Scientist: The target is the colicin D immunity protein domain-containing protein from Thermoanaerobacterium: MSNVAMQLIEICRKYVNNNLNINEFIEDFQVLYEQKQDLLTDEEMSLFDDIYMACEYYEQDENIRNEYHLYIGENELRQKVQKLVKKLAA

The starting nanobody, numbered sequentially rather than by an antibody scheme, is: EVQLVESGGGLVQPGRSLTLSCAASGSTSSIHNMGWYRQAPGKQRELVAAIIGKDTGYADSVKGRFTISRDNAKNSIYLQMNSLRPEDTALYYCARKSFLKFGGYYWGQGTQVTVSS

Predicted complex (target, then binder):
């Protein structure tokens, strides 16, 4: 795995292990991905792009989520991150 | 740095149309998650329309009348406002999602829309 991919996985693990809250996770992940995605292989990009876009769809305001049916909440985002972490640990 | 510049506001009669524009600039100007908000005097700022990737969403009060769109070549989003009503009178803001510690969104300065007879 590339150095950038290892950094992205570590951010994901910190979130799953409750060492980052959701806002810290999204900031760390999105900033790194936007800055250095060109250093990922195509296979690595396919692993992380789903998380990147899920962070774009995340909305913390429940009233907005309920009205617009466009967004996801924290449970859905956490489930996606947990699935990736489990996949890469196996 | 991300900068957002709104334009296209004005005074119009009820039932008429306006198109708002928002040009985004800056070295990392992803426009995947952007939206239009509005704030009338004495009211809270409210989301009017949002665009994320290929998906759009609208407040119930504007569905069928307003359309958000994106032009990636111009790094811009638009709000087509049809069948304008006096209650649409507000300062309209373009917003882009920000994941930095200083807030959830980058905001423009706003463009005033006034709908009056």
């Amino acid at each position: 795995m590339s150095n950038v991919a290892m950094q992205l996985i570590e951010i994901c693990r910190k979130y799953v292990n409750n060492n980052l809250n959701i806002n810290e996770f999204i900031e760390d992940f999105q900033v790194l991905y936007e800055q250095k995605q060109d250093l990922l292989t195509d296979e690595e990009m396919s692993l992380f792009d789903d998380i990147y876009m899920a962070c774009e769809y995340y909305e913390q305001d429940e009233n907005i989520r309920n009205e617009y049916h466009l967004y996801i909440g924290e449970n859905e985002l956490r489930q996606k991150v947990q699935k990736l972490v489990k996949k890469l640990a196996a | 740095e991300v900068q957002l510049v709104e334009s296209g506001g004005g005074l119009v009669q009820p039932g008429r149309s306006l198109t708002l524009s928002c040009a985004a600039s800056g070295s990392t100007s992803s426009i995947h998650n952007m939206g239009w908000y509005r704030q009338a005097p004495g009211k809270q700022r409210e989301l009017v329309a949002a665009i994320i990737g290929k998906d759009t969403g609208y407040a119930d009060s504007v569905k069928g009348r307003f359309t958000i769109s994106r032009d990636n070549a111009k790094n811009s989003i638009y709000l087509q406002m049809n069948s304008l009503r006096p209650e649409d009178t507000a300062l309209y803001y373009c917003a882009r999602k920000s994941f930095l510690k200083f807030g959830g969104y980058y905001w423009g300065q706003g463009t005033q829309v006034t709908v009056s007879s």

All structures and effects here come from computation, not from experimental measurement.

The first candidate puts Asp55Phe and Thr56Asp into the binder's CDR2. What do those replace?

Colleague: Asp55 rests against the target's Tyr57 and hydrogen-bonds to it, while Thr56 only grazes target Leu70. The pair is predicted to destabilize the complex greatly, leaving no reliable binding arrangement. Phenylalanine cannot supply that hydrogen bond, which may matter, though the new aspartate could also contribute. The starting design remains the reference.

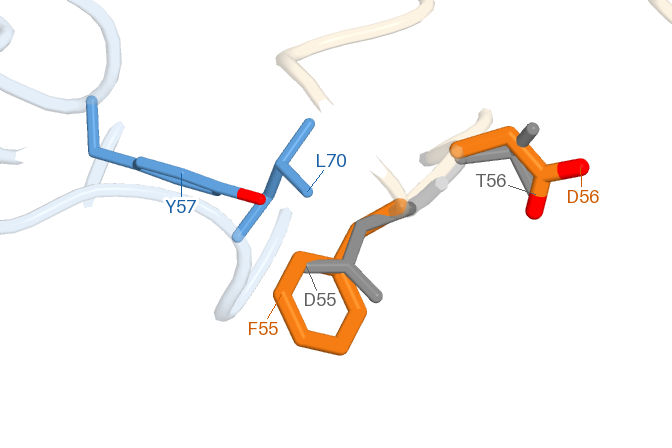
Asp55Phe and Thr56Asp overlaid on the reference pose near target Tyr57 and Leu70, with old side chains gray, new ones orange and target residues blue. These views use one predicted model apiece and draw its polar contacts as dashes; the text follows the consensus of the predictions, so the two can differ.

Scientist: What about Asn33Ala in CDR1, with Phe99Ser and Phe102Gly in CDR3?

Colleague: Asn33 hydrogen-bonds to the backbone of target Glu56, Phe99 lies against target Gln30, and Phe102 has no lasting contact. Predicted affinity increases, making this the reference. Ala33 packs against Glu56 and bonds to it through its own backbone. Ser99 keeps the Gln30 contact and adds a hydrogen bond to target Glu34, while Gly102 skims the surface. The binder's Lys97 also gains bonds to the target backbone, and its Leu47 reaches target Tyr71. Smaller side chains may let the loops settle closer, but no single substitution can take the credit.

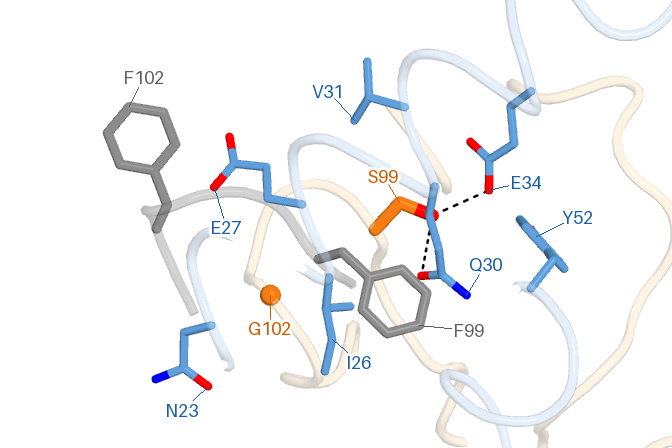
Phe99Ser and Phe102Gly beside target Asn23, Ile26, Glu27, Gln30 and Glu34.

Scientist: How do Gly57Glu and Leu100Arg fare?

Colleague: Both old residues make light contacts, Gly57 with target Tyr68 and Leu70, and Leu100 with target Glu27 and Val31. The modelled interface deteriorates. Glu57 does bond to the target backbone at His69 and Leu70, and Arg100 forms a salt bridge with target Glu34. However, the binder shifts, and its Ala33 and Leu47 lose their backbone hydrogen bonds. The added contacts seem to come at the expense of the existing fit.

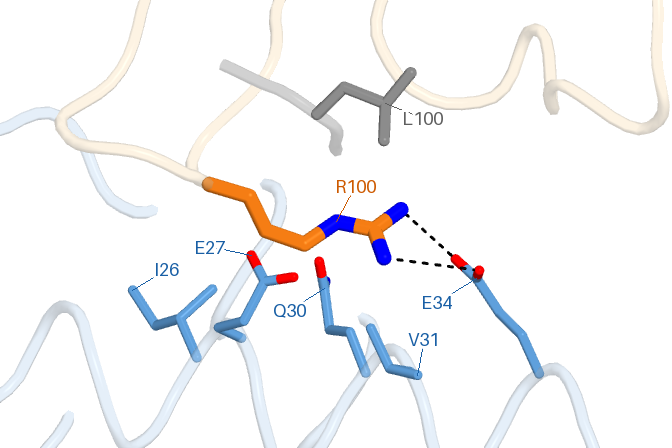
Leu100Arg near target Ile26, Glu27, Gln30 and Glu34, with the old binder superimposed on the new pose.

Scientist: Suppose the reference takes Ala33Gly, Ile52Asn and Tyr58Phe.

Colleague: Ala33 holds target Glu56, and the binder's Tyr58 brushes target Tyr68. Ile52, in CDR2, nestles among target Glu56, Tyr57, Leu70 and Tyr71, with its backbone bonded to Tyr57. This combination is computed to be highly unfavorable. No dependable pose emerges, plausibly because polar asparagine suits that largely hydrophobic patch poorly, although glycine could also loosen CDR1.

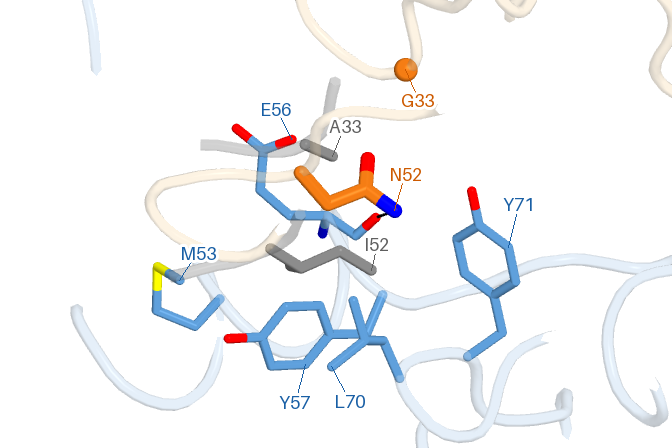
Ile52Asn and Ala33Gly with target Met53, Glu56, Tyr57, Leu70 and Tyr71.

Scientist: And Ser99Phe together with Leu100Thr?

Colleague: Ser99 touches target Gln30 and bonds to target Glu34, while Leu100 is peripheral. Predicted affinity decreases. The phenyl ring meets target Ile26, Gln30 and Glu56 but cannot hydrogen-bond to Glu34, and Thr100 makes little contact. The binder's Ala33 also loses its bond to Glu56. That suggests a small hydroxyl group serves position 99 better than extra bulk.

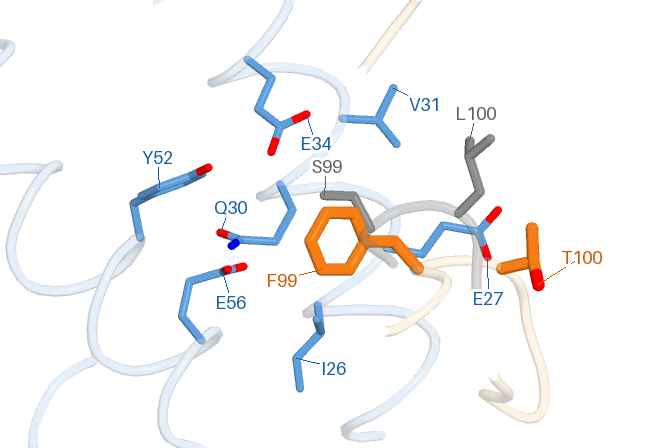
Ser99Phe and Leu100Thr near target Ile26, Glu27, Gln30, Glu34 and Glu56.

Scientist: What happens with Asp55Leu and Ser99Asn?

Colleague: Asp55 bonds to target Tyr57 and, in this reference, also leans on target Leu70. Ser99 engages target Gln30 and Glu34. The modelled interface deteriorates sharply, and the binder can no longer be placed with confidence. Leucine resembles aspartate in shape but lacks its hydrogen-bonding oxygens, and asparagine may fit badly where serine sits. Either could be responsible.

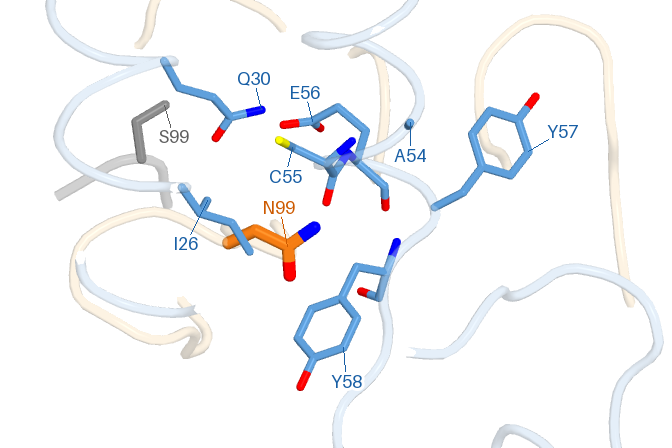
Ser99Asn overlaid on the reference pose, near target Ile26, Gln30, Cys55 and Glu56.

Scientist: The next candidate carries Ile52Glu and Lys97Ser. What is at those sites?

Colleague: Ile52 occupies the patch around target Tyr57, and Lys97, in CDR3, bonds to the target backbone at Cys55, Glu56 and Tyr58. These substitutions are predicted to destabilize the complex severely, with no trustworthy pose. Glutamate would put a negative charge beside target Glu56 in greasy surroundings, and serine is probably too short to reach the carbonyls that lysine holds.

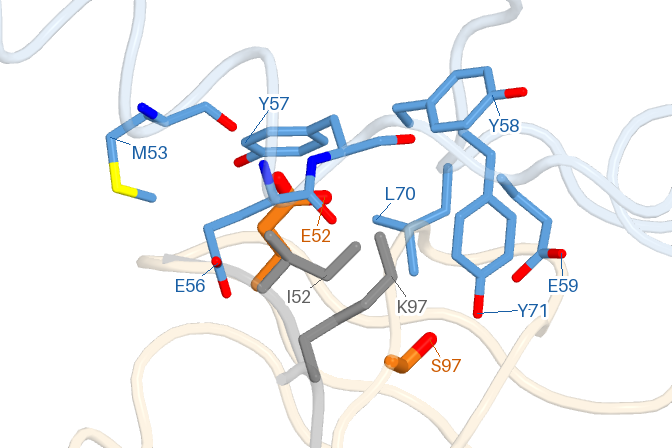
Ile52Glu and Lys97Ser on the reference pose, with target Glu56, Tyr57, Tyr58, Leu70 and Tyr71.

Scientist: How about Ile52Gly with Tyr105Val?

Colleague: Ile52 supplies the packing around target Tyr57, while Tyr105 in CDR3 hydrogen-bonds to target Glu59. There is a large decrease in predicted affinity. The new contacts are too uncertain to read, but glycine would leave a gap and valine has no hydroxyl, so both substitutions could hurt.

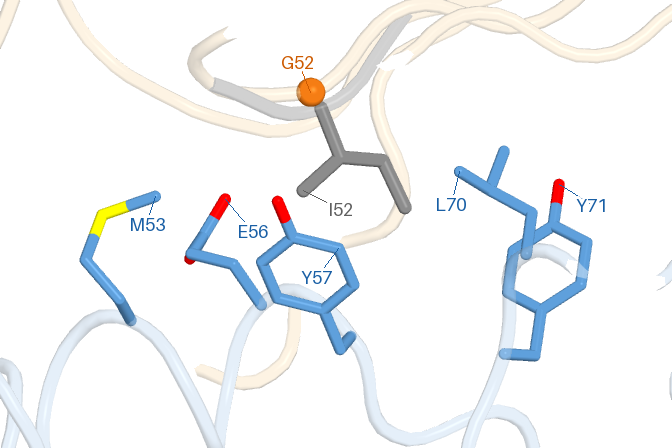
Ile52Gly on the reference pose, among target Glu56, Tyr57, Leu70 and Tyr71.

Scientist: And His32Gly in CDR1, paired with Ile52Leu?

Colleague: His32 lies against target Tyr52 and Glu56, and the binder's Ile52 touches that same glutamate along with its hydrophobic partners. The result is computed to be very unfavorable, without a convincing docked structure. Leucine preserves hydrophobicity but branches differently, so shape may matter. Losing the histidine ring is another possible cause.

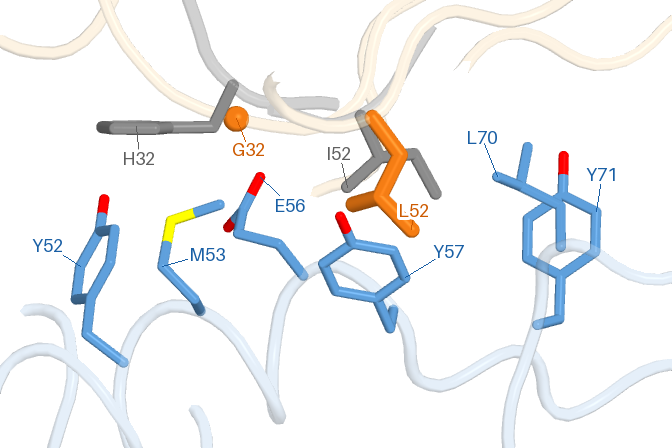
Ile52Leu and His32Gly on the reference pose, beside target Tyr52, Glu56, Tyr57 and Leu70.

Scientist: What do His32Trp and Ser99His do?

Colleague: They replace the histidine on target Tyr52 and Glu56 and the serine on target Gln30 and Glu34. Together they are predicted to destabilize the complex. Trp32 finds no consistent partner, and His99 touches Gln30 and Glu34 without serine's hydrogen bond. The binder's Ala33 loses its bond too, so the larger rings may keep the loops from seating closely.

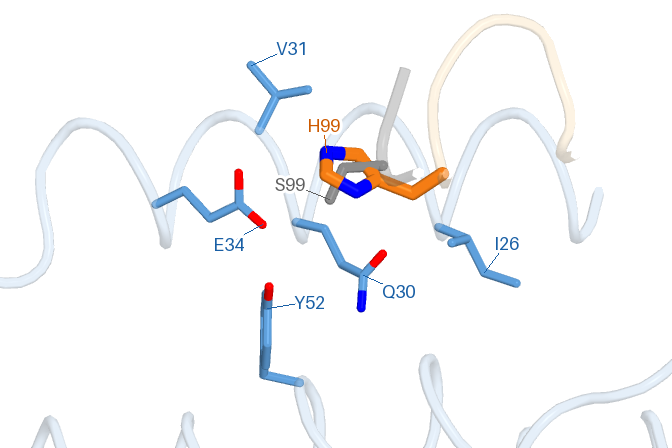
Ser99His with target Ile26, Gln30, Val31, Glu34 and Tyr52.

Scientist: What if Ile52Leu comes with Leu100Ser instead?

Colleague: Ile52 is packed around target Tyr57, whereas Leu100 only skims target Glu27 and Val31. Predicted affinity decreases steeply, and no clear binding mode remains. Since the binder keeps His32 this time, suspicion falls more heavily on leucine at 52, though it is still not tested alone.

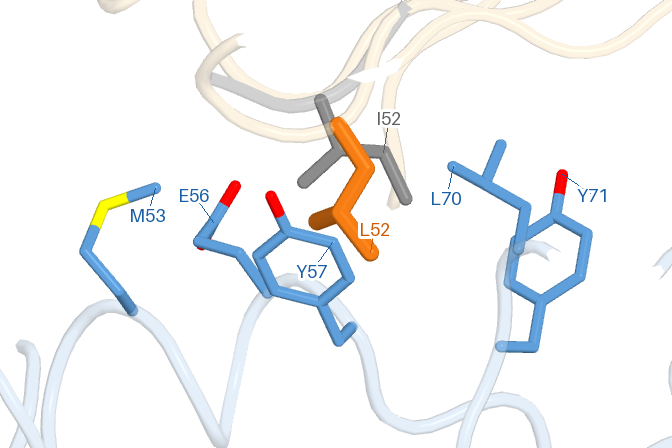
Ile52Leu overlaid on the reference pose, with target Met53, Tyr57, Leu70 and Tyr71.

Scientist: And Ile52Met with Leu100His?

Colleague: The same contacts are involved, extensive at binder position 52 and marginal at 100. Here the modelled interface deteriorates drastically, leaving the binder's placement unresolved. Methionine is hydrophobic but longer and more flexible, which suggests this patch prefers isoleucine's compact, beta-branched shape.

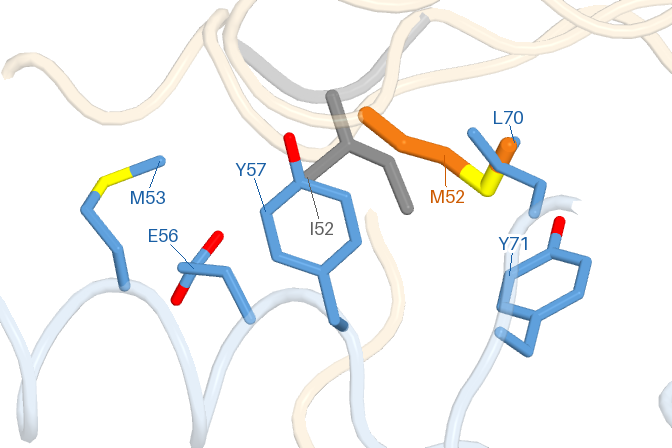
Ile52Met on the reference pose, near target Glu56, Tyr57, Leu70 and Tyr71.

Scientist: How does a candidate with Ile31Thr in CDR1 and Lys54Gly in CDR2 compare?

Colleague: Neither old residue has a persistent contact with the target. The pair is computed to be favorable and becomes the reference. Thr31 lightly touches target Tyr52, Met53 and Glu56, Gly54 has no steady partner, and the binder's His32 stops packing against Glu56. These contacts do not explain the gain, although glycine might ease the turn of CDR2.

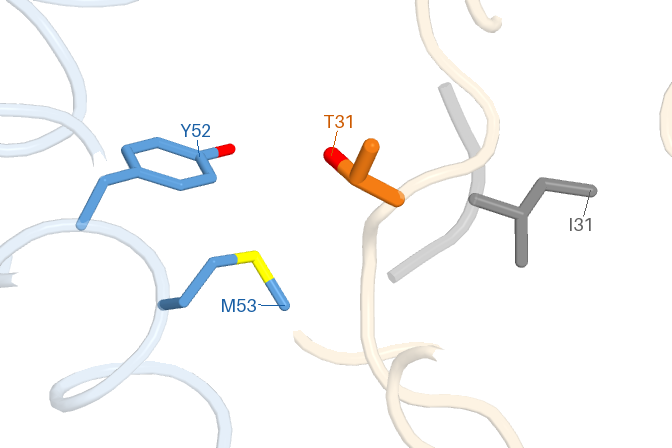
Ile31Thr beside target Tyr52 and Met53.

Scientist: From there, what about Lys97Met and Ser99Tyr?

Colleague: Lys97 bonds to the target backbone at Cys55, Glu56 and Tyr58, and Ser99 now bonds to both Gln30 and Glu34 on the target. This candidate is predicted to destabilize the complex substantially. Met97 merely grazes target Tyr71, and Tyr99 lies against target Tyr58 instead. Methionine cannot replace lysine's hydrogen-bond donor, and new contacts with target Glu67 apparently fail to offset the losses at both positions.

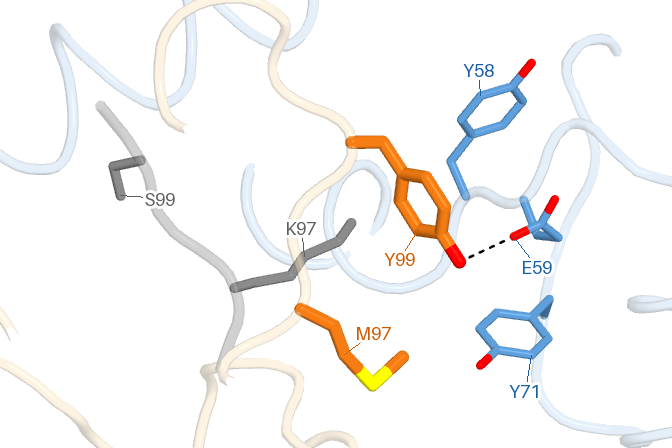
Ser99Tyr and Lys97Met near target Tyr58, Glu59 and Tyr71, with the old binder superimposed on the new pose.

Scientist: What follows from Gly53Trp and Gly102Tyr?

Colleague: Gly53, in CDR2, brushes target Met53 and Tyr57, and the backbone of Gly102 bonds to target Asn23. The change is computed to be unfavorable. Trp53 covers target Tyr52, Met53 and Tyr57 and bonds to Glu56, but Tyr102 touches Asn23 without the backbone bond. The binder's His32 and Ser99 also lose bonds to target Glu34 and Gln30, respectively. The aromatic packing probably costs more in polar contacts than it returns.

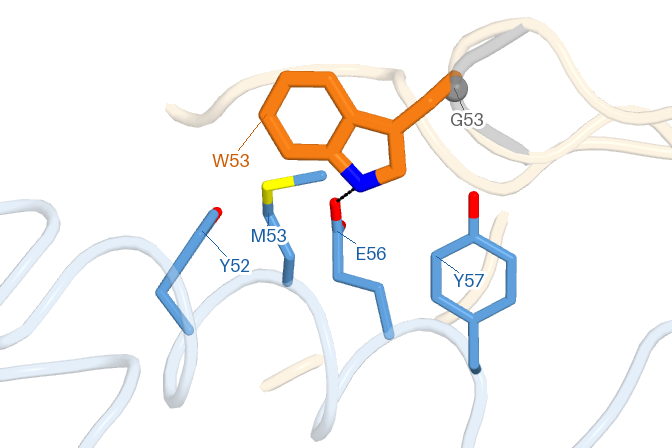
Gly53Trp with target Tyr52, Met53, Glu56 and Tyr57.

Scientist: And Gly53Arg with Gly103Ile?

Colleague: Gly53 has those faint contacts with target Met53 and Tyr57, and Gly103 in CDR3 just reaches target Ile26. Predicted affinity is essentially unchanged, so the reference stays. Arg53 forms a salt bridge with target Asp49 and rests on Met53, while Ile103 has no stable contact. The salt bridge may gain little over contact with water, or the two substitutions may cancel.

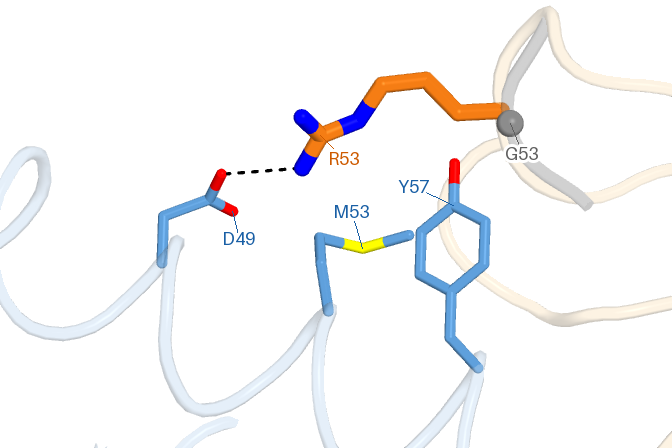
Gly53Arg near target Asp49, Met53 and Tyr57.

Scientist: How do Ser30Tyr and Thr31Ile in CDR1 turn out?

Colleague: Ser30 has no regular partner, and Thr31 sits loosely by target Tyr52, Met53 and Glu56. The modelled interface improves, and both substitutions are kept. Tyr30 packs against target Glu34, Gln37 and Tyr52, and hydrogen-bonds to Gln37 and the Glu34 backbone. Ile31 only grazes Glu56. A few contacts disappear, including the bond from binder His32 to Glu34. Tyrosine's ring and hydroxyl are the likelier source of the gain, though its effect is not isolated.

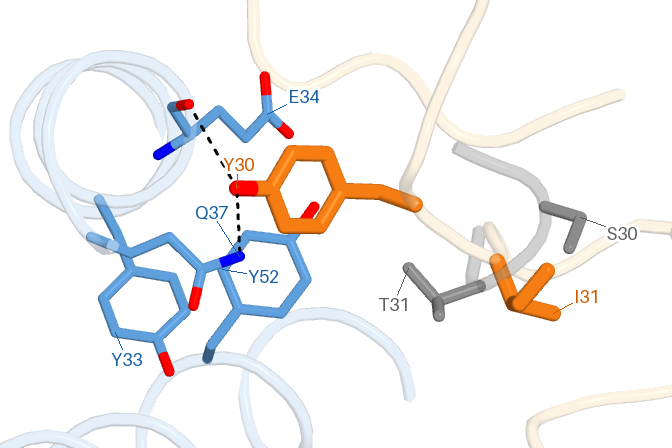
Ser30Tyr and Thr31Ile near target Tyr33, Glu34, Gln37 and Tyr52, with the old binder superimposed on the new pose.

Scientist: Which design is best overall?

Colleague: That last candidate, which differs from the start by Ser30Tyr, Asn33Ala, Lys54Gly, Phe99Ser and Phe102Gly. It is computed to be far more favorable than the start, with moderate confidence in the modelled interface. Its sequence is: EVQLVESGGGLVQPGRSLTLSCAASGSTSYIHAMGWYRQAPGKQRELVAAIIGGDTGYADSVKGRFTISRDNAKNSIYLQMNSLRPEDTALYYCARKSSLKGGGYYWGQGTQVTVSS

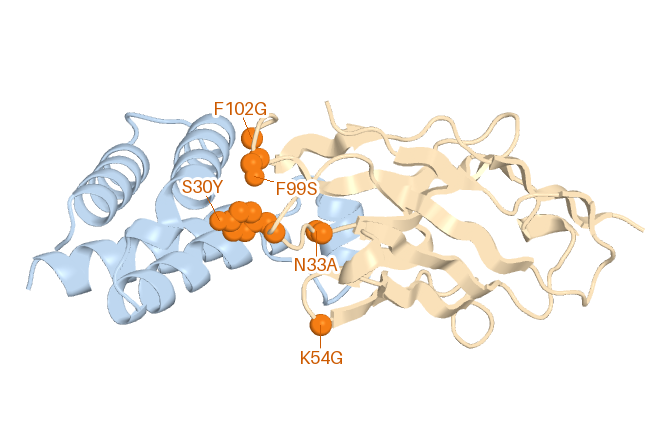
The whole final complex, with the target pale blue, the binder pale orange and side chains that differ from the start as orange spheres.

Scientist: So what does this target want from a binder?

Colleague: The predictions favor isoleucine at binder position 52, against target Tyr57, Leu70 and Tyr71, with framework Leu47 covering target Ile64, Tyr68 and Tyr71. Around that packing they favor well-placed hydrogen bonds: the binder's Lys97 to the target backbone, Asp55 to target Tyr57, Ser99 to target Gln30 and Glu34, and Tyr30 to target Gln37. The best design also keeps His32 and Tyr105, bonded to target Glu56 and Glu59, and small residues at 33 and 102, where the binder's own backbone makes the bonds.

They argue against replacing Ile52, even with similar hydrophobic residues, against nonpolar residues at binder positions 55 and 97, and against enlarging Ser99. Because the substitutions come in groups, each preference is an inference. Overall, the predictions favor added contacts when the central packing and backbone hydrogen bonds stay in place.